# Shaping a minibinder against toxin RelE

Target, toxin RelE: MEIKPYSIDFLEDVVEKDLAALPVTIESRIGKAIQARLRINPDKLGKPLSYKLKGYFSLRVGDYRIIYRIEIPEHKVLITAVGHRKEIYKRCKIVQF

Starting binder, 70 residues: MSVEEQVERAYRLIKQAAKAGDPIMLMVRSKRYYLEGRRMLREEGQYLSEEDKEAVRNIVEFARKTLEAM

Modelled complex:
């Protein structure tokens, strides 16, 4: 049985802010990782997150992390954040009560 | 960086991703410059020359068509 690749989409802030802040070489490595790993096996190659980020996944690319959701009905991976490992989870937890 | 230089860089980076056969970078760069160009026209358009506005409109349209073709 052939596995259909997932479509990839990005939140506008990821495109305009997260990725735009990176050196072009790092941005390219992240794009290649998304193409190679998240189009086919996003649920197995990324780490499922818990707690306040339950329902999201994290993919490691060197010192950087790609945060995403898998939208099963649409067969789509939505990239919601990209950033350095030391900072990314603090940003993702900003909505805490 | 001048508007002319920004537009030239945008074309170069989008075309480079297309030539490299890198669909993720093609999408990211096309979406970025589509959004940035539209914002520039909306927020700074009154301060741009007609020549600069036309150049920005052209890259916005190029980026939009690139995204539609994907």
């Amino acid at each position: 049985m052939e596995i259909k690749p997932y479509s990839i989409d990005f939140l506008e802030d990821v495109v305009e802010k997260d990725l735009a802040a990176l050196p072009v070489t790092i941005e390219s490595r992240i794009g290649k990782a998304i193409q190679a790993r998240l189009r086919i096996n996003p649920d197995k190659l990324g780490k499922p997150l818990s707690y306040k980020l339950k329902g999201y996944f994290s993919l490691r690319v060197g010192d950087y992390r790609i945060i995403y959701r898998i939208e099963i009905p649409e067969h789509k991976v939505l990239i919601t954040a990209v950033g350095h490992r030391k900072e990314i989870y603090k940003r993702c937890k900003i909505v805490q009560f | 960086m001048s508007v002319e230089e920004q537009v030239e860089r945008a074309y170069r980076l989008i075309k480079q991703a297309a030539k490299a056969g890198d669909p993720i970078m093609l999408m990211v760069r096309s979406k970025r410059y589509y959004l940035e160009g539209r914002r520039m026209l909306r927020e700074e358009g009154q301060y741009l020359s007609e020549e600069d506005k036309e150049a920005v409109r052209n890259i916005v349209e190029f980026a939009r068509k690139t995204l539609e073709a994907m």

The site on RelE combines a strand (I8, D9, F10) with neighboring helices. Target I8, F10, V15, L19 and I34 offer nonpolar surface, while D9, E12, E16 and E27 supply negative charge, and S28, K32 and Q35 add other polar groups.

The starting binder meets this site with its second helix. Binder I24, M25, M27, V28 and L35 pack against the target, and binder K31, R32 and R39 form salt bridges. Every structure and binding outcome here is a computed prediction, not a measurement.

## Step 1: I24->T

Given I24->T, predicted binding to the target drops. Binder I24, near the start of the second helix, rests against target I8, F10, G31, I34 and Q35. Threonine keeps most of these neighbors and hydrogen bonds to Q35, but no longer reaches I8. The new bond apparently does not repay the loss of nonpolar packing, and the starting design stays.

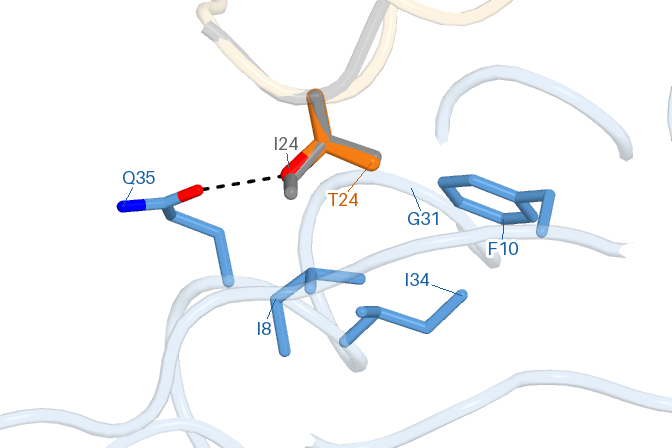
Binder edit I24->T, with the old side chain in gray, the new one in orange, and target I8, F10, G31, I34 and Q35 in blue. The close-ups each come from a single predicted structure, whose polar contacts are dashed; the text follows the consensus of the predictions, so the two can differ.

## Step 2: R29->P

The binder is modified through R29->P, and its predicted affinity falls sharply. Binder R29 only grazes target V24, yet the proline variant cannot be placed reliably on the target. The likely cause lies in the backbone: proline has no amide hydrogen to donate and may distort the helix that carries the interface.

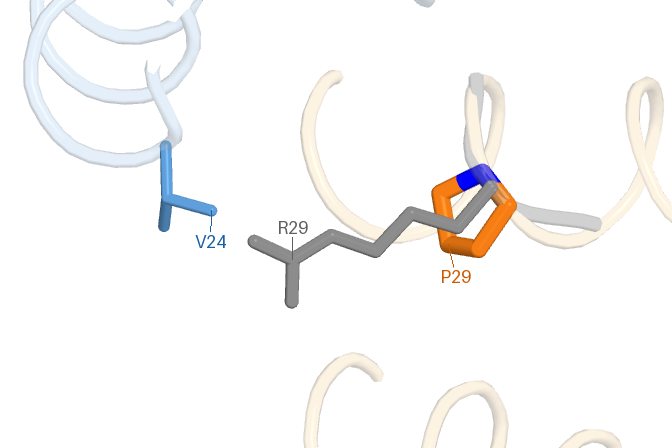
Binder edit R29->P beside target V24.

## Step 3: M25->Q/R32->K

The M25->Q/R32->K variant shows greatly reduced binding in the model. Binder M25 packs against target E27, whereas glutamine finds no lasting partner. Binder R32 forms a salt bridge with target E27, hydrogen bonds to the V15 backbone, and lies against V15 and A20; lysine merely brushes V15. Binder I24 also loses target F10.

Lysine keeps the charge but lacks arginine's reach and broad hydrogen-bonding group. That may matter here, although either edit could be responsible.

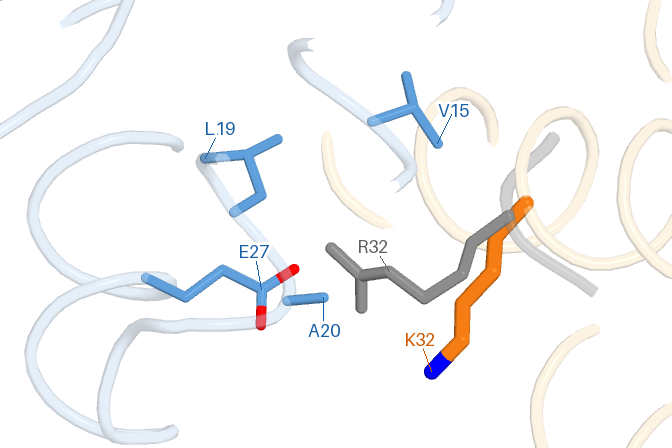
Binder edit R32->K with target V15, L19, A20 and E27.

## Step 4: I24->H/K31->M

Per the model, I24->H/K31->M probably lowers affinity a great deal. No dependable bound structure emerges, so only the old contacts can guide us. Histidine brings a polar ring to the largely nonpolar patch under binder I24, and methionine cannot reproduce the salt bridge from binder K31 to target D9. Both changes could contribute.

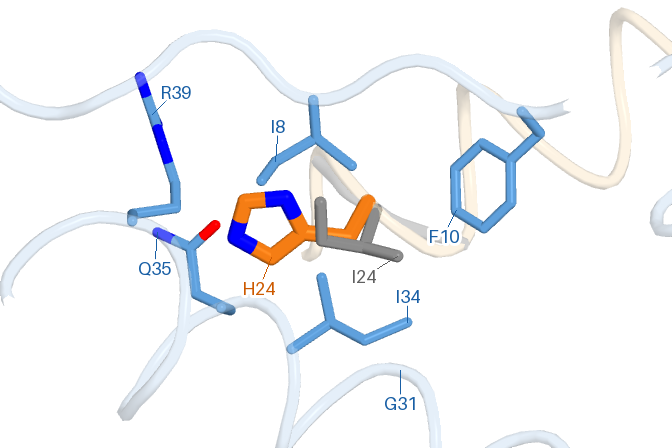
Binder edit I24->H, overlaid on the earlier design's pose, near target I8, F10, G31, I34 and Q35.

## Step 5: R32->M

R32->M is predicted to be strongly unfavorable for binding, and the variant's position on the target becomes uncertain. This edit isolates binder position 32. Methionine can imitate arginine's nonpolar stem, but cannot pair with target E27 or donate a side-chain hydrogen bond to the target V15 backbone. Arginine's charged tip therefore seems important.

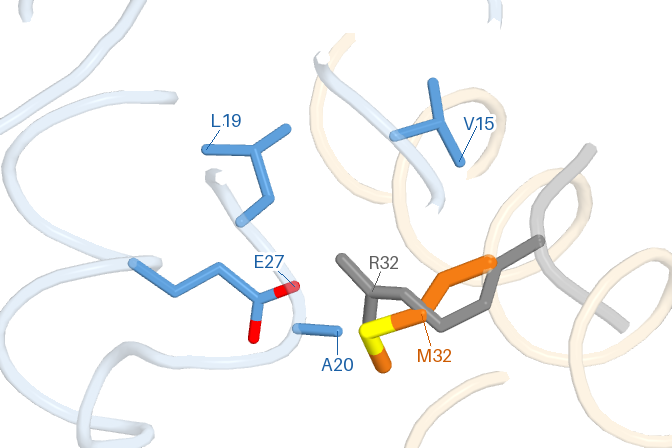
Binder edit R32->M with target V15, L19, A20 and E27.

## Step 6: I24->R

With I24->R, affinity is expected to decrease steeply. The model finds no convincing way to dock this variant. A long, charged side chain is presumably hard to accommodate against target I8, F10 and I34, where it would have to shed water. The starting design is still the best design so far.

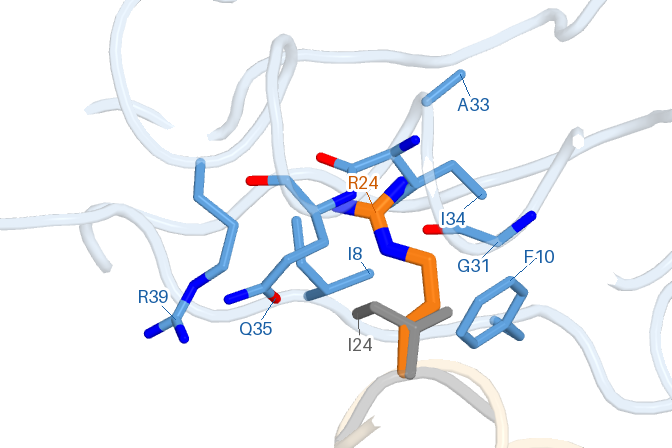
Binder edit I24->R, overlaid on the earlier design's pose, near target I8, F10, G31, I34 and Q35.

## Step 7: G37->F

Given G37->F, predicted binding rises. Neither glycine nor phenylalanine at this position in the binder's second helix holds a contact with the target, although binder M25 gains packing against target S28. Direct contacts do not explain the result. Glycine is a poor helix former, so replacing it may steady the binder itself. The edit is carried forward.

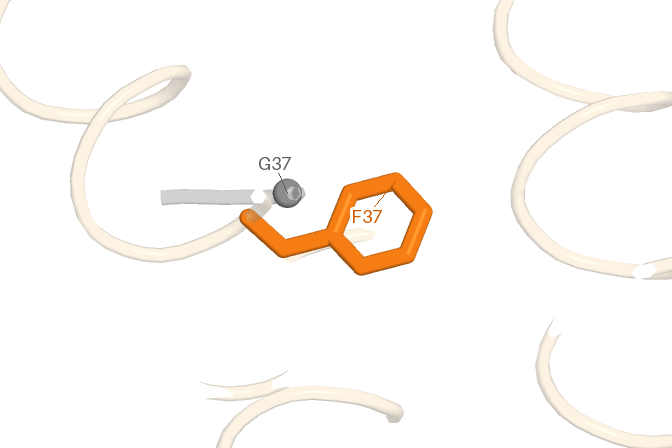
Binder edit G37->F, with no target residue near enough to be drawn.

## Step 8: M27->R

The next change is M27->R, and modelled affinity falls. In the best design so far, binder M27 lies against target I8 and F10. Arginine keeps the F10 contact but trades packing with I8 for a hydrogen bond to its backbone, and binder M25 loses target S28. As in step 1, an added hydrogen bond seems a poor exchange for nonpolar contact. Methionine stays.

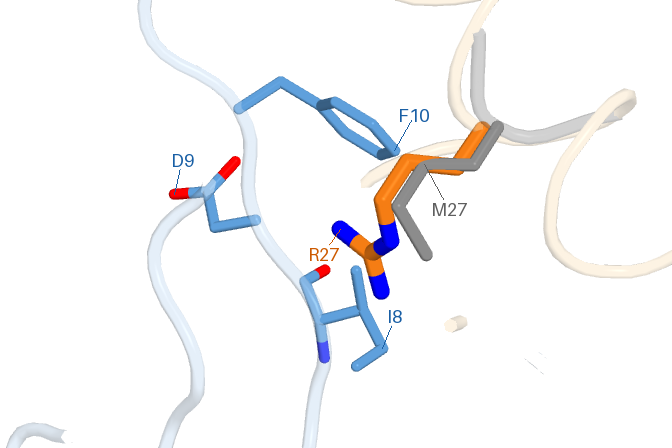
Binder edit M27->R beside target I8, D9 and F10.

## Step 9: I24->S/V28->R

The I24->S/V28->R variant shows much weaker predicted binding and has no trustworthy placement. Before the edits, binder I24 touches target I8, G31, I34 and Q35, while binder V28 sits against target F10 and L19. Serine shrinks one nonpolar contact, and arginine brings bulk and charge to the other. Either could disrupt the packing, and neither is kept.

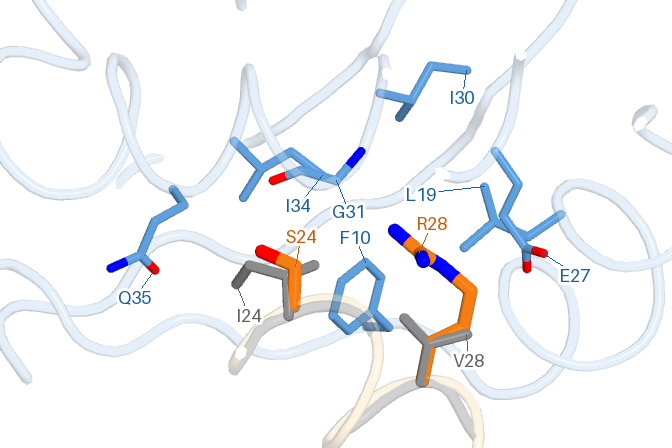
Binder edits I24->S/V28->R, overlaid on the earlier design's pose, near target F10, L19, E27, G31, I34 and Q35.

## Step 10: D22->N/K31->R

Per the model, D22->N/K31->R probably boosts affinity. Binder D22, in the loop before the second helix, has no stable partner on the target. Asparagine hydrogen bonds to the backbone of target S28 and packs against target K32; its amide can donate a hydrogen bond, which aspartate's carboxylate cannot. Binder R31 preserves what lysine does in the best design so far: a salt bridge to target D9, a hydrogen bond to the F10 backbone, and packing against V15.

Elsewhere, the backbones of binder A20 and G21 now bond to target K32, and binder L13 meets target V24, while binder M25 loses target S28. The new contacts suggest a better seated loop, but the two edits cannot be separated. Both are carried forward.

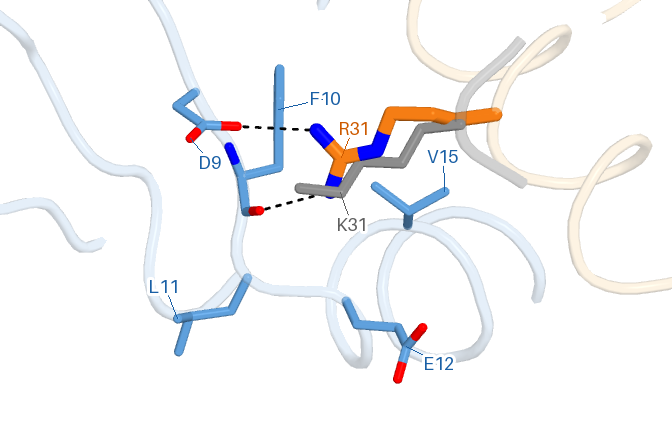
Binder edit K31->R with target D9, F10, L11, E12 and V15.

## Step 11: P23->K/L35->H

P23->K/L35->H is computed to be favorable for binding. At the start of the second helix, binder P23 packs against target Q35, whereas K23 hydrogen bonds to it through its own backbone. Replacing proline frees a backbone NH, which may matter more than lysine's charge. Further along, binder L35 packs against target E12 and E16, which histidine only skims.

Binder G21 shifts its backbone hydrogen bond from target K32 to Q35, and binder R31 gains a salt bridge with target E12. The benefit belongs to the pair, and both edits join the best design so far.

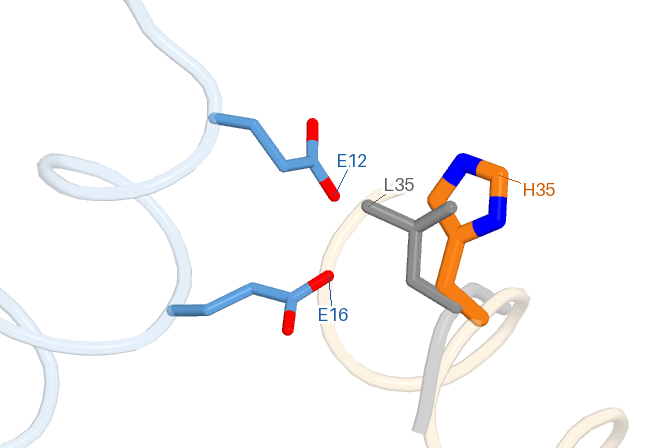
Binder edit L35->H beside target E12 and E16.

## Step 12: R32->I

In the event of R32->I, predicted affinity decreases sharply, and no reliable complex is found. Binder R32 links the target V15 backbone to target E27 while resting on target A20. Short, branched and nonpolar, isoleucine can make neither polar link. Together with step 5, this suggests that hydrophobic bulk cannot stand in for arginine here.

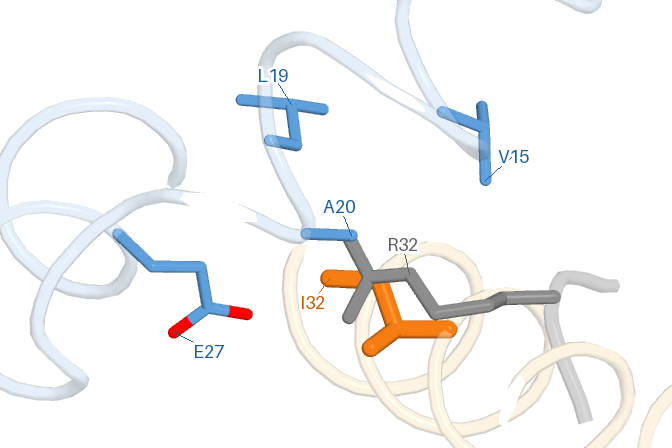
Binder edit R32->I with target V15, L19, A20 and E27.

## Step 13: R32->V/R39->M

The R32->V/R39->M variant shows far poorer predicted binding, with its bound arrangement left unresolved. The edits remove the charges behind two salt bridges, binder R32 to target E27 and binder R39 to target E16. Because replacing R32 alone is already so costly, this step says little about R39 itself.

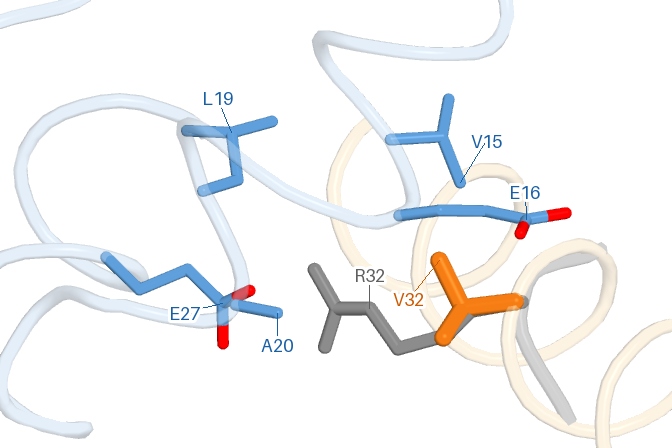
Binder edit R32->V, overlaid on the earlier design's pose, near target V15, E16, L19, A20 and E27.

## Step 14: M25->E/R29->A

According to the model, M25->E/R29->A probably lowers affinity severely, and the variant has no clear seat on the target. In the best design so far, binder M25 packs against target E27 and G31. Binder R29, initially peripheral, now forms a salt bridge with target E27 and a hydrogen bond with S28. The edits remove a positive partner of E27 and put a negative charge beside it, plausibly exchanging attraction for repulsion.

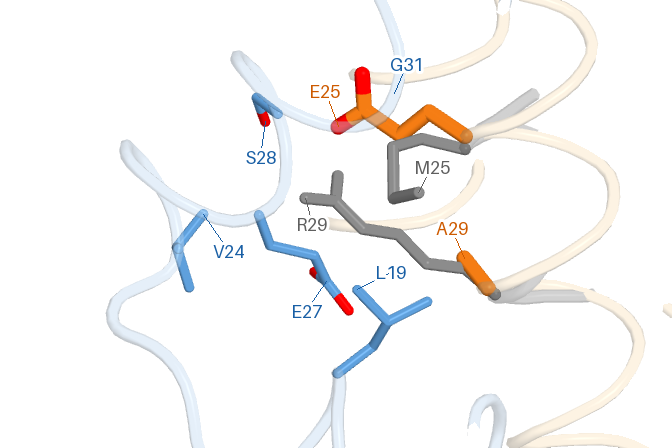
Binder edits M25->E/R29->A, overlaid on the earlier design's pose, near target L19, V24, E27, S28 and G31.

## Step 15: E4->A/N22->D

E4->A/N22->D is predicted to be unfavorable for binding. Binder position 4, in the first helix, has no persistent target contact before or after. Returning position 22 to aspartate loses the hydrogen bond to the target S28 backbone and leaves only faint contact with S28 and K32. The backbone bonds from binder A20, G21 and K23 to the target also disappear. This supports a role for N22 in seating the loop, though an effect of E4->A cannot be excluded.

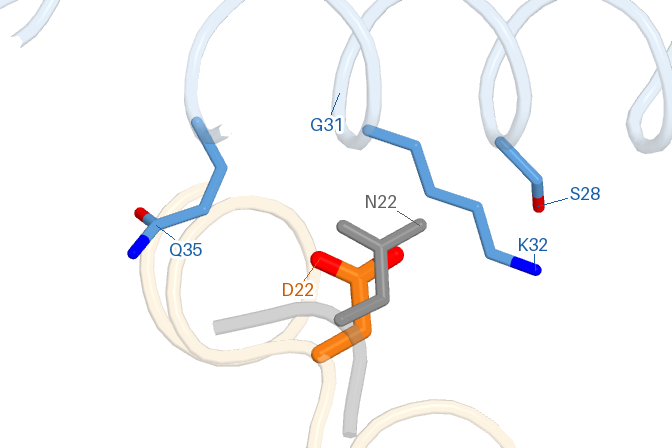
Binder edit N22->D with target S28, G31, K32 and Q35.

## Step 16: N22->Y/I24->L

With N22->Y/I24->L, affinity is expected to decrease greatly. Tyrosine still packs against target K32 but lacks the bond to the S28 backbone. Leucine retains target I8, F10, G31 and I34, but loses both packing and a backbone hydrogen bond with Q35. Binder H35 gains contact with target E16, yet binder A20, G21 and K23 again lose their backbone bonds. Keeping most of the nonpolar contacts appears insufficient when this network is lost, whichever edit disturbs it.

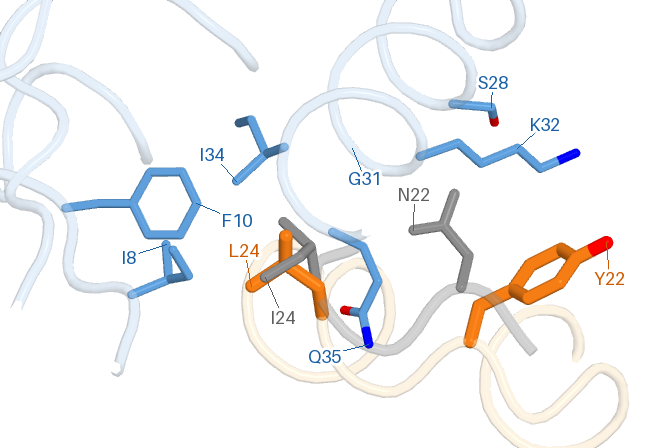
Binder edits N22->Y/I24->L with target I8, F10, S28, G31, K32, I34 and Q35.

## Step 17: M25->E/R31->L

Given M25->E/R31->L, predicted binding drops steeply, and the model cannot settle on a complex. Glutamate again places a negative charge near target E27. Leucine cannot make binder R31's salt bridges to target D9 and E12, or its hydrogen bond to the F10 backbone. Both are plausible costs, but neither edit is tested alone, and neither is kept.

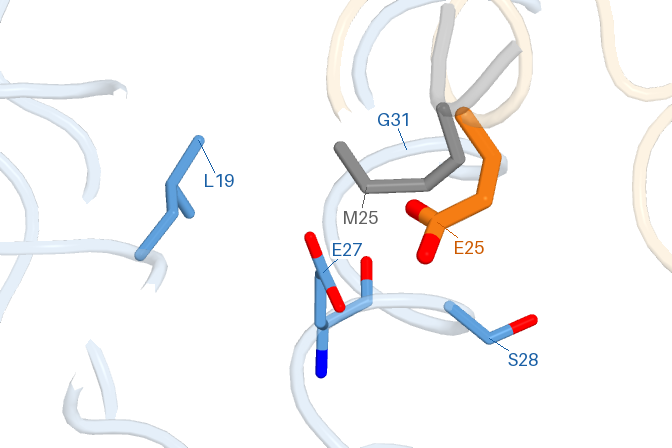
Binder edit M25->E with target L19, E27, S28 and G31.

## What RelE wants from a binder

The best design overall comes from step 11. It carries D22->N/P23->K/K31->R/L35->H/G37->F and is predicted to bind far better than the starting design, with a confidently modelled interface.

Final binder: MSVEEQVERAYRLIKQAAKAGNKIMLMVRSRRYYHEFRRMLREEGQYLSEEDKEAVRNIVEFARKTLEAM

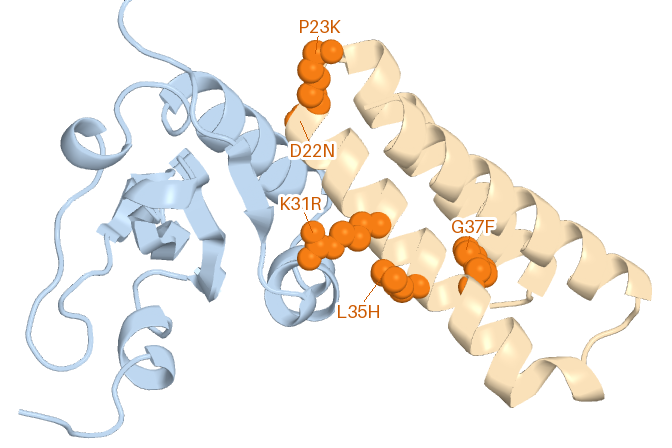
The whole final complex, with the target in pale blue, the binder in pale orange, and side chains that differ from the start as orange spheres.

The predictions favor a nonpolar center, with binder I24, M27 and V28 covering target F10 and its neighbors, and binder M25 lying against target E27 and G31. Around it they favor long, positive side chains facing the target's acids: binder R29 and R32 reach E27, R31 reaches D9 and E12, and R39 reaches E16. Single edits give the clearest support for I24 and R32, while the roles of several others rest on paired edits and contacts.

At the binder's loop, the predictions favor N22 and a backbone able to hydrogen bond with target K32 and Q35, although these features arrive in paired edits. Away from the contacts, they prefer phenylalanine to glycine at binder position 37.

The predictions argue against polar or charged replacements in the nonpolar center, proline in the middle of the binding helix, and any of the tested substitutes for R32. Less directly, they also discourage an acidic residue beside target E27 and changes that sacrifice the loop's hydrogen bonds.